# Reading the interface of a ClpS minibinder

The target is the ATP-dependent Clp protease adapter protein ClpS from Cyanobacteriota: MSTAPTVTPERSNQTVRKTYPNYKVIVLNDDFNTFQHVAECLVKYIPGMTGDLAWDLTNQVHYEGQAIVWVGPQEPAELYHQQLRRAGLTMAPLEAA

The starting minibinder has 63 residues: PISDEEFEFDLRMFEEYFERKRREARRRGVPADEFERMYRRFKRELERYRREGRAFPFSFLPV

In silico complex, binder last:
């Protein structure tokens, strides 16, 4: 006969933090997507994206070849990456920050 | 309609944009004739906007 101990959540001494790696969603330049289309996609799919920030990021894509458009937990990052790719944008592979 | 000074700014920005793209295309091995066809297509659009007295819509260029 086995007895299972009563499991009580131990109150930690405070330091358990969410430590999941952040993921960067990165848009790359290309010869097909217009500045306007890239900026519109960022506003549409990235939460909190403003038109001014979208234009700044779109110019960054052109002048620097890429821009980070969102950083955060893996599941939302995968969603935004997929949505932008399906809209036709050229995306870097999704990798942990 | 846009002024001559505004057009000169558009022209300078246009040529700088395509010079940057030309260097990138060369690094990637895009055939020069393929790149120059794209450049000429957009150059015709720039000329059309000039004739219409309108600012060139740089937002319609590729990133």
């Amino acid at each position: 006969m086995s007895t299972a101990p009563t499991v009580t959540p131990e109150r930690s001494n405070q330091t358990v933090r969410k430590t999941y790696p952040n993921y960067k969603v990165i848009v790359l330049n290309d010869d097909f997507n217009t500045f306007q289309h890239v900026a519109e996609c960022l506003v549409k799919y990235i939460p909190g994206m403003t038109g001014d920030l979208a234009w700044d990021l779109t110019n960054q894509v052109h002048y620097e070849g890429q821009a980070i458009v969102w950083v955060g937990p893996q599941e939302p990052a995968e969603l935004y990456h997929q949505q932008l790719r399906r809209a036709g944008l050229t995306m870097a592979p999704l990798e942990a920050a | 309609p846009i002024s001559d000074e505004e057009f000169e700014f558009d022209l300078r920005m246009f040529e700088e944009y395509f010079e940057r793209k030309r260097r990138e295309a060369r690094r990637r091995g895009v055939p020069a004739d393929e790149f120059e066809r794209m450049y000429r297509r957009f150059k015709r659009e720039l000329e059309r906007y000039r004739r219409e007295g309108r600012a060139f819509p740089f937002s319609f260029l590729p990133v």

The site on ClpS includes a loop from N29 to T34 and helical residues such as F35, Q36, V38, W55, H62 and Y63. The binder meets it with its first helix and its C-terminal tail, residues 59 to 63. All structures and binding effects here are computed rather than measured, and may be mistaken.

Each candidate is compared with the reference, the best design so far. Substitutions always refer to the binder.

## 1. V63Y

Q: What effect does V63Y have on affinity for the target?

A: Predicted affinity falls sharply. Binder V63 rests against target N29, F35, V38 and V61, while its backbone hydrogen-bonds to N33 and H62. With tyrosine, no reliable bound arrangement emerges, perhaps because the ring is too large for this space. The starting design remains the reference.

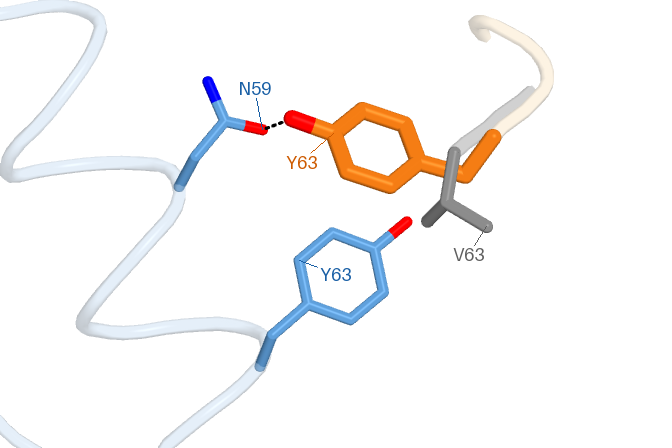
V63Y near target N59 and Y63, with the old binder overlaid on the new pose, the old side chain gray, the new one orange and target residues blue. In every panel, a dashed line is a polar contact in that particular model; the text goes by what most predictions agree on, which may be fewer bonds.

## 2. E24R

Q: Is E24R likely to hurt the interaction?

A: No, it is predicted to help greatly. In the first helix, E24 hydrogen-bonds to target N29; arginine instead lies against N29 and bonds to the backbone of target H62. Binder R20 gains a hydrogen bond to H62, and binder R28 trades its salt bridge with target D31 for a hydrogen bond to N29. A long, positive donor plausibly suits this site beside an acidic loop. E24R is carried forward.

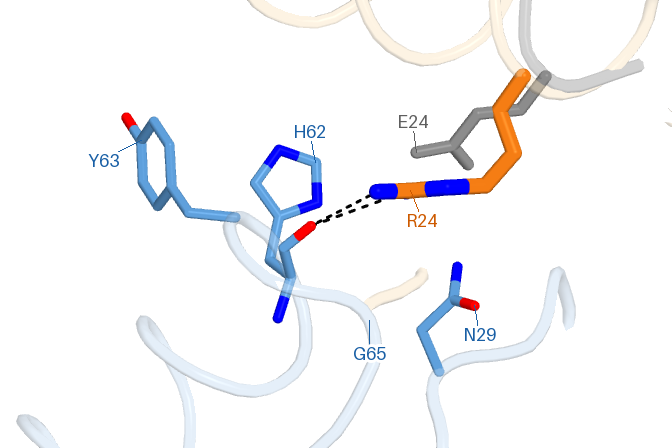
E24R with target N29, H62, Y63 and G65.

## 3. D33E/F35I/F60I

Q: How does D33E/F35I/F60I affect the thermodynamic favourability of binding?

A: Computed favourability drops steeply. Binder D33 and F35, in the second helix, have no lasting target contact, whereas F60 leans on target Q36. The candidate cannot be placed on ClpS with confidence, and no single substitution can be blamed. None is kept.

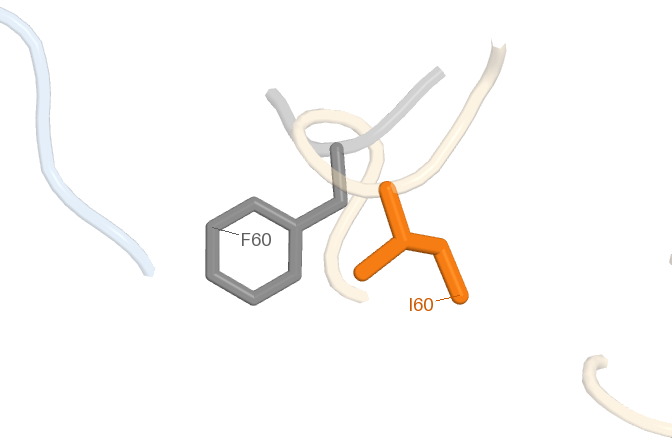
F60I, with the old binder overlaid on the new pose and no target residue near enough to draw.

## 4. F9E/F35I

Q: Does F9E/F35I improve complementarity at the interface?

A: Yes, modelled binding improves. Binder position 9 makes no steady contact before or after, and the new I35 only grazes target D31. The gains appear in the tail: P62 meets target F32, while V63 contacts target D30 and adds a backbone hydrogen bond to N29. The effect may be indirect, and neither substitution can be credited alone. Both join the reference.

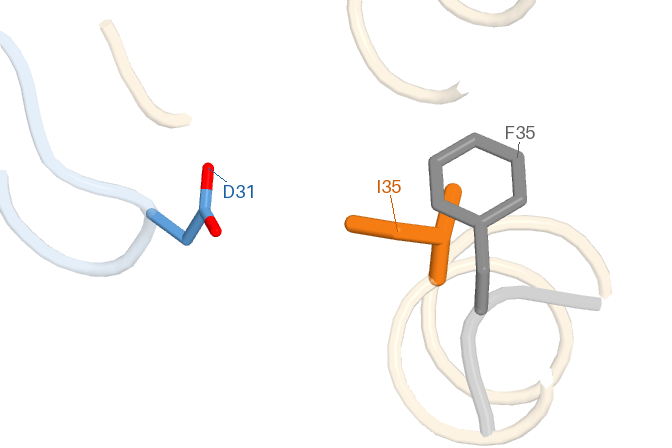
Binder F35I beside target D31.

## 5. P62I

Q: Should P62I go into an affinity-maturation round?

A: No, it is predicted to weaken binding. Isoleucine keeps proline's contacts with target D31 and F32 and adds N33 and T34. However, binder K21 loses its hydrogen bond to the target D30 backbone, and binder V63 loses touch with target V38. Proline's rigid ring may hold the tail in a shape worth more than the extra contacts. The reference stands.

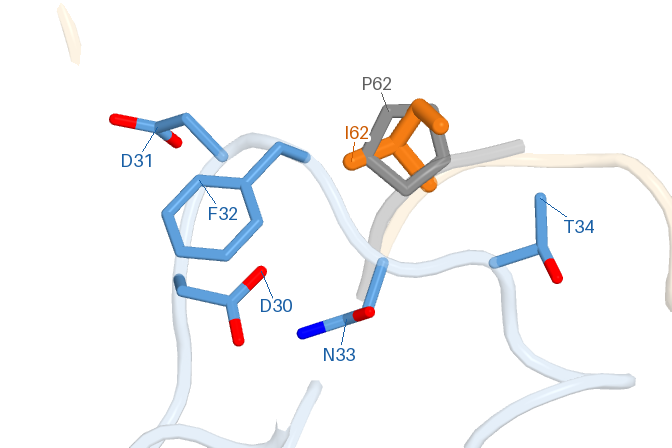
P62I along the target loop from D30 to T34.

## 6. D33E

Q: Might the D33E variant bind more poorly?

A: No, similar binding is expected. Glutamate keeps the charge and adds a methylene group, and neither residue engages the target steadily. This shifts suspicion in candidate 3 toward F60I or the combination, without settling the matter. The reference keeps D33.

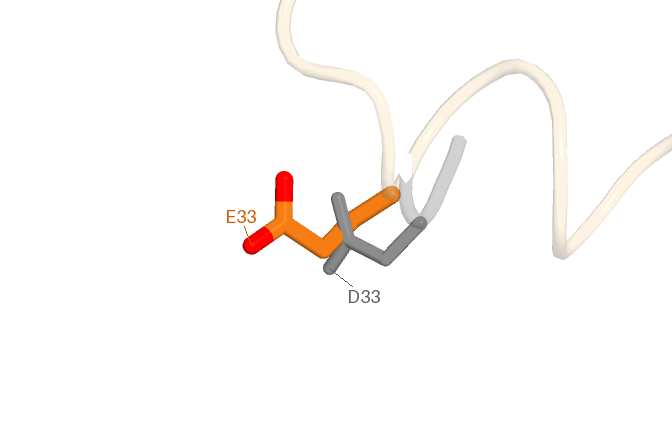
D33E, with no target residue close enough to show.

## 7. E34R/F60L/V63I

Q: What does E34R/F60L/V63I do to affinity?

A: Predicted affinity increases. Binder E34 has no steady partner on the target, but R34 forms a salt bridge with target D31. L60 preserves the contact with target Q36. I63 keeps valine's backbone hydrogen bonds and its packing against target D30, F35 and V38, adding N29 and losing V61. Binder Y17 also reaches target F35.

Charge pairing and a slightly larger aliphatic terminus could both contribute, but their shares are unknown. All three substitutions are carried forward.

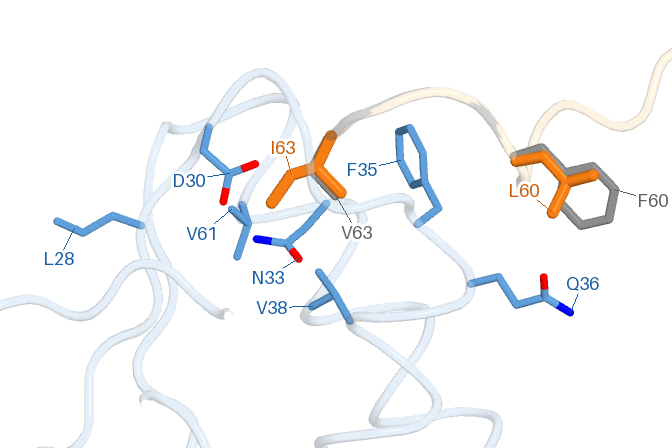
V63I and F60L among target L28, D30, N33, F35, Q36, V38 and V61.

## 8. R20G/L61Q/I63F

Q: Could you say whether R20G/L61Q/I63F is likely to hurt the interaction?

A: Yes, severe harm is predicted, with no dependable bound pose. Glycine removes the side chain that hydrogen-bonds to target H62 and Y63. Glutamine puts a polar group where L61 pairs with the backbone of target F35, and phenylalanine enlarges the terminal residue. That last change echoes V63Y, though any of the three could be responsible. The reference is unchanged.

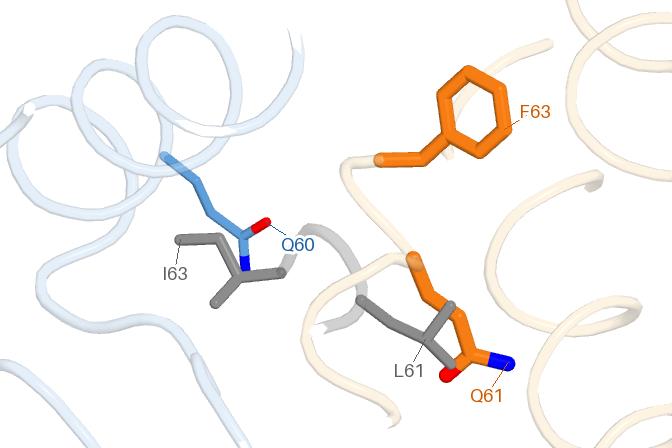
I63F and L61Q with target Q60, the old binder superimposed on the new pose.

## 9. S59V/L60R/P62R

Q: What happens to the favourability of binding with S59V/L60R/P62R?

A: It is predicted to fall a long way. In the reference, S59 makes backbone hydrogen bonds with target F35 and Q36 and touches W55. Binder L60 meets target Q36, and P62 meets target D31 and F32. The candidate has no convincing placement, possibly because a branched valine and two long, charged side chains disturb the tail's shape. It is set aside.

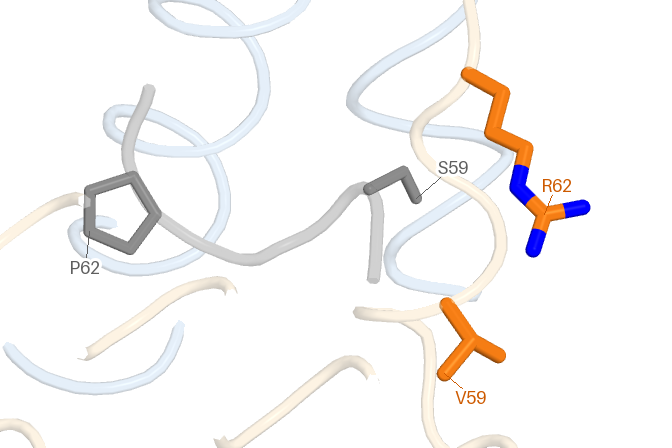
P62R and S59V, with the old binder overlaid on the new pose and no target residue within drawing range.

## 10. Y17L/R34K/L61F

Q: Does Y17L/R34K/L61F make the interface more complementary?

A: No, modelled binding is much worse. L17 retains tyrosine's contact with target H62 but not with F35. K34 loses the salt bridge to target D31, suggesting that positive charge alone is not enough. F61 adds packing against target F35, yet binder R20 loses its hydrogen bonds to target H62 and Y63, bonding to the Y63 backbone instead. These effects cannot be separated, and the reference stays.

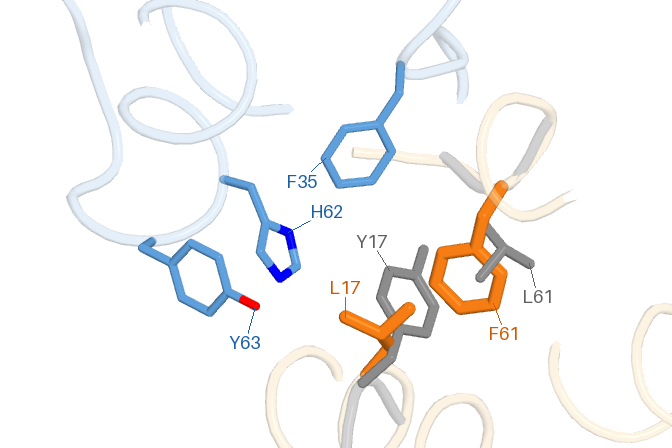
L61F and Y17L with target F35, H62 and Y63.

## 11. K21N/I35N

Q: Does K21N/I35N belong in an affinity-maturation round?

A: No, it is expected to undermine binding badly. Binder K21 hydrogen-bonds to the target D30 backbone and forms a salt bridge with D31; the shorter, neutral asparagine merely brushes target H62. Binder position 35 loses its faint contact with D31, and R20 loses its hydrogen bonds. A new bridge from binder R24 to D31 apparently cannot compensate. Losing lysine is a plausible cause, although I35N may contribute. Neither is kept.

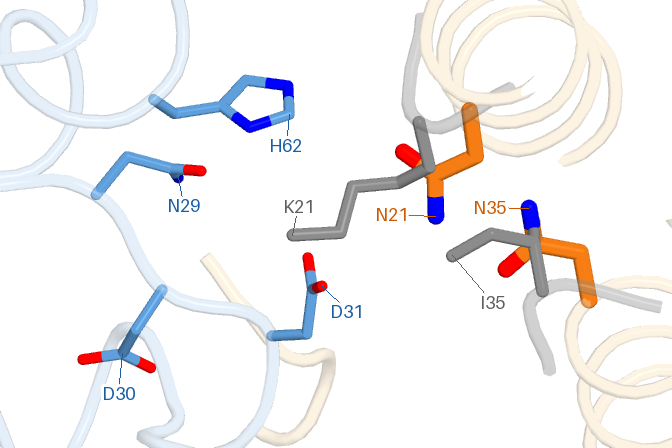
K21N and I35N with target N29, D30, D31 and H62.

## 12. S59W/L60E

Q: Would the S59W/L60E variant be expected to bind more poorly?

A: No, predicted binding is about the same. W59 retains serine's backbone hydrogen bonds to target F35 and Q36 and its contact with W55, and adds packing against Q36. E60 only skims target T34 and Q36, while binder L61 gains packing against F35. Gains and losses may cancel, or the backbone pairing may matter most here. The reference keeps S59 and L60.

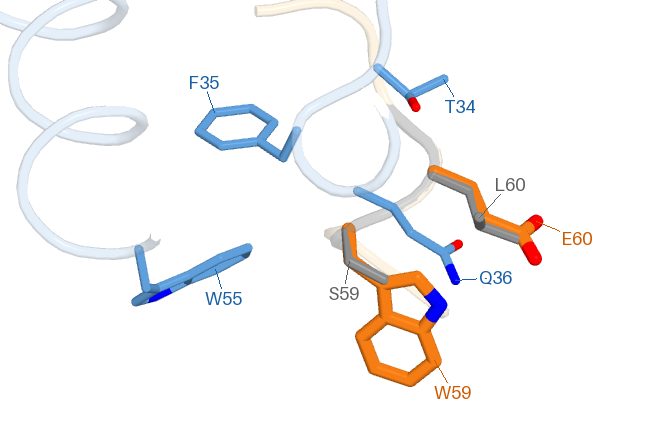
S59W and L60E with target T34, F35, Q36 and W55.

## 13. L61A

Q: How does L61A change affinity for the target?

A: Computed affinity decreases greatly. Alanine keeps the backbone hydrogen bond with target F35, but binder Y17 loses contact with that residue, and binder R20 loses its hydrogen bonds to target H62 and Y63. Leucine's side chain may therefore help position the first helix against ClpS. L61 stays.

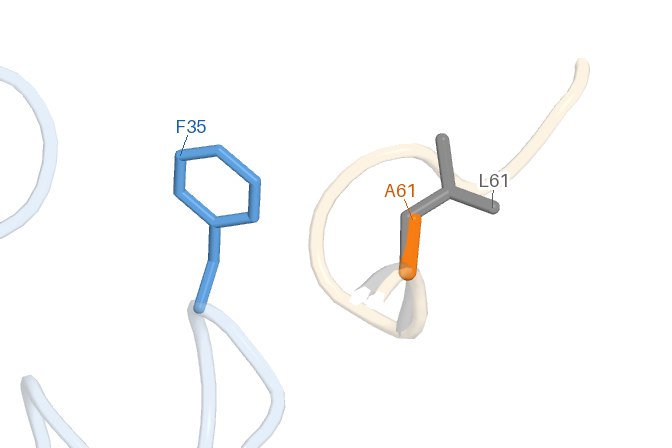
L61A beside target F35.

## 14. L60Y/L61I/P62M

Q: Is L60Y/L61I/P62M likely to harm the interaction?

A: Yes, a large loss is predicted. Y60 still meets target Q36, I61 adds packing against target F35, and M62 adds target T34 to proline's contacts. Elsewhere, binder R20 loses its hydrogen bond to target Y63, and R34 loses its bridge to target D31. As with P62I, extra tail packing seems to cost polar contacts, though the cause is not isolated. The reference holds.

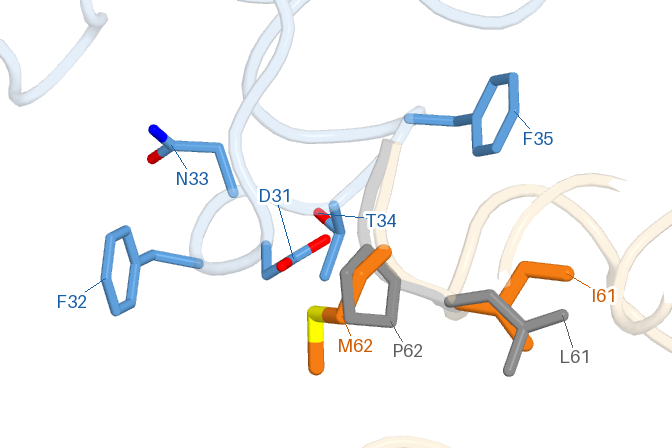
P62M and L61I with target D31, F32, N33, T34 and F35.

## 15. R20M

Q: How is the favourability of binding affected by R20M?

A: Predicted favourability goes down sharply. Methionine lies against target H62 and Y63 but cannot make arginine's hydrogen bonds to them. No other contact changes, which suggests that this position needs a polar tip as well as length. R20 is retained.

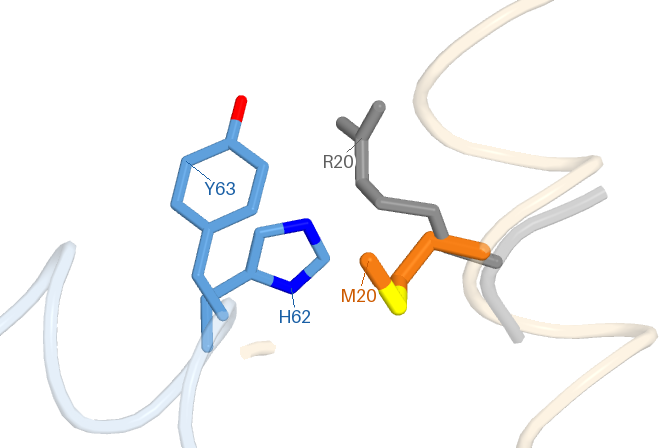
R20M with target H62 and Y63.

## 16. L61Y

Q: Does L61Y improve the fit to the target?

A: No, modelled binding worsens. The backbone hydrogen bond to target F35 survives, but binder Y17 again loses its contact with that residue. R20 keeps its hydrogen bonds, which may explain why tyrosine costs less than alanine. The reference keeps leucine.

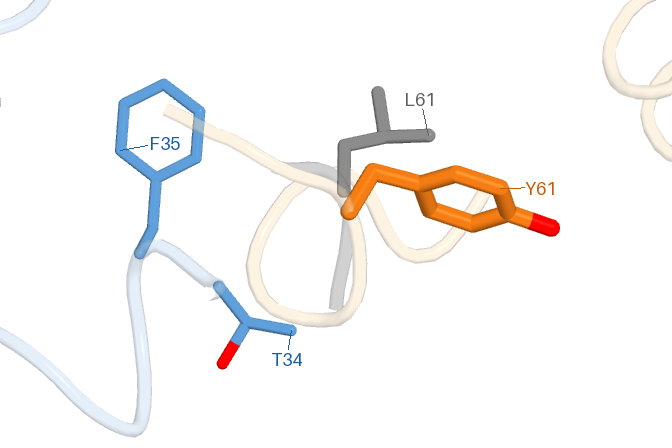
L61Y with target T34 and F35.

## What ClpS wants from a binder

The best design is candidate 7, which carries F9E/E24R/E34R/F35I/F60L/V63I and is predicted to bind far better than the start: PISDEEFEEDLRMFEEYFERKRRRARRRGVPADRIERMYRRFKRELERYRREGRAFPFSLLPI

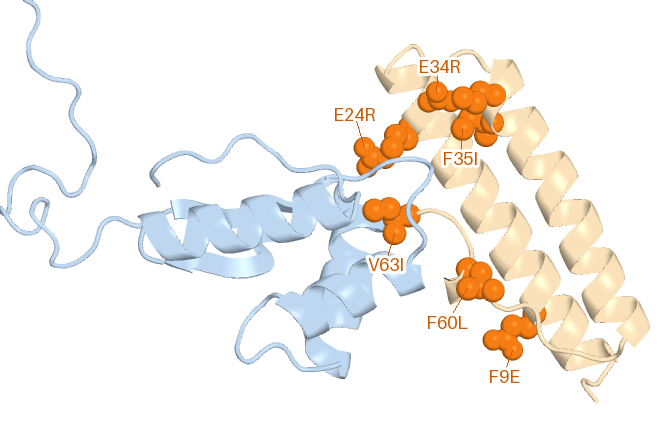
The final complex, with the target pale blue, the binder pale orange and side chains that differ from the start as orange spheres.

On the binder's helices, the predictions favour long, positive side chains: R20 hydrogen-bonding to target H62 and Y63, K21 and R34 pairing with target D31, and R24 lying against target N29. The evidence is most direct for R20 and R24, since those positions are each changed alone. Binder Y17 spans target F35 and H62.

In the tail, they favour backbone hydrogen bonds from positions 59, 61 and 63, supported by leucine at 61, proline at 62 and a branched aliphatic residue, isoleucine or valine, at 63. Positions 59 and 60 accept some variation.

The predictions argue against an aromatic ring at binder position 63, shrinking or enlarging L61, replacing P62, and gaining tail packing at the expense of the helices' hydrogen bonds and salt bridges.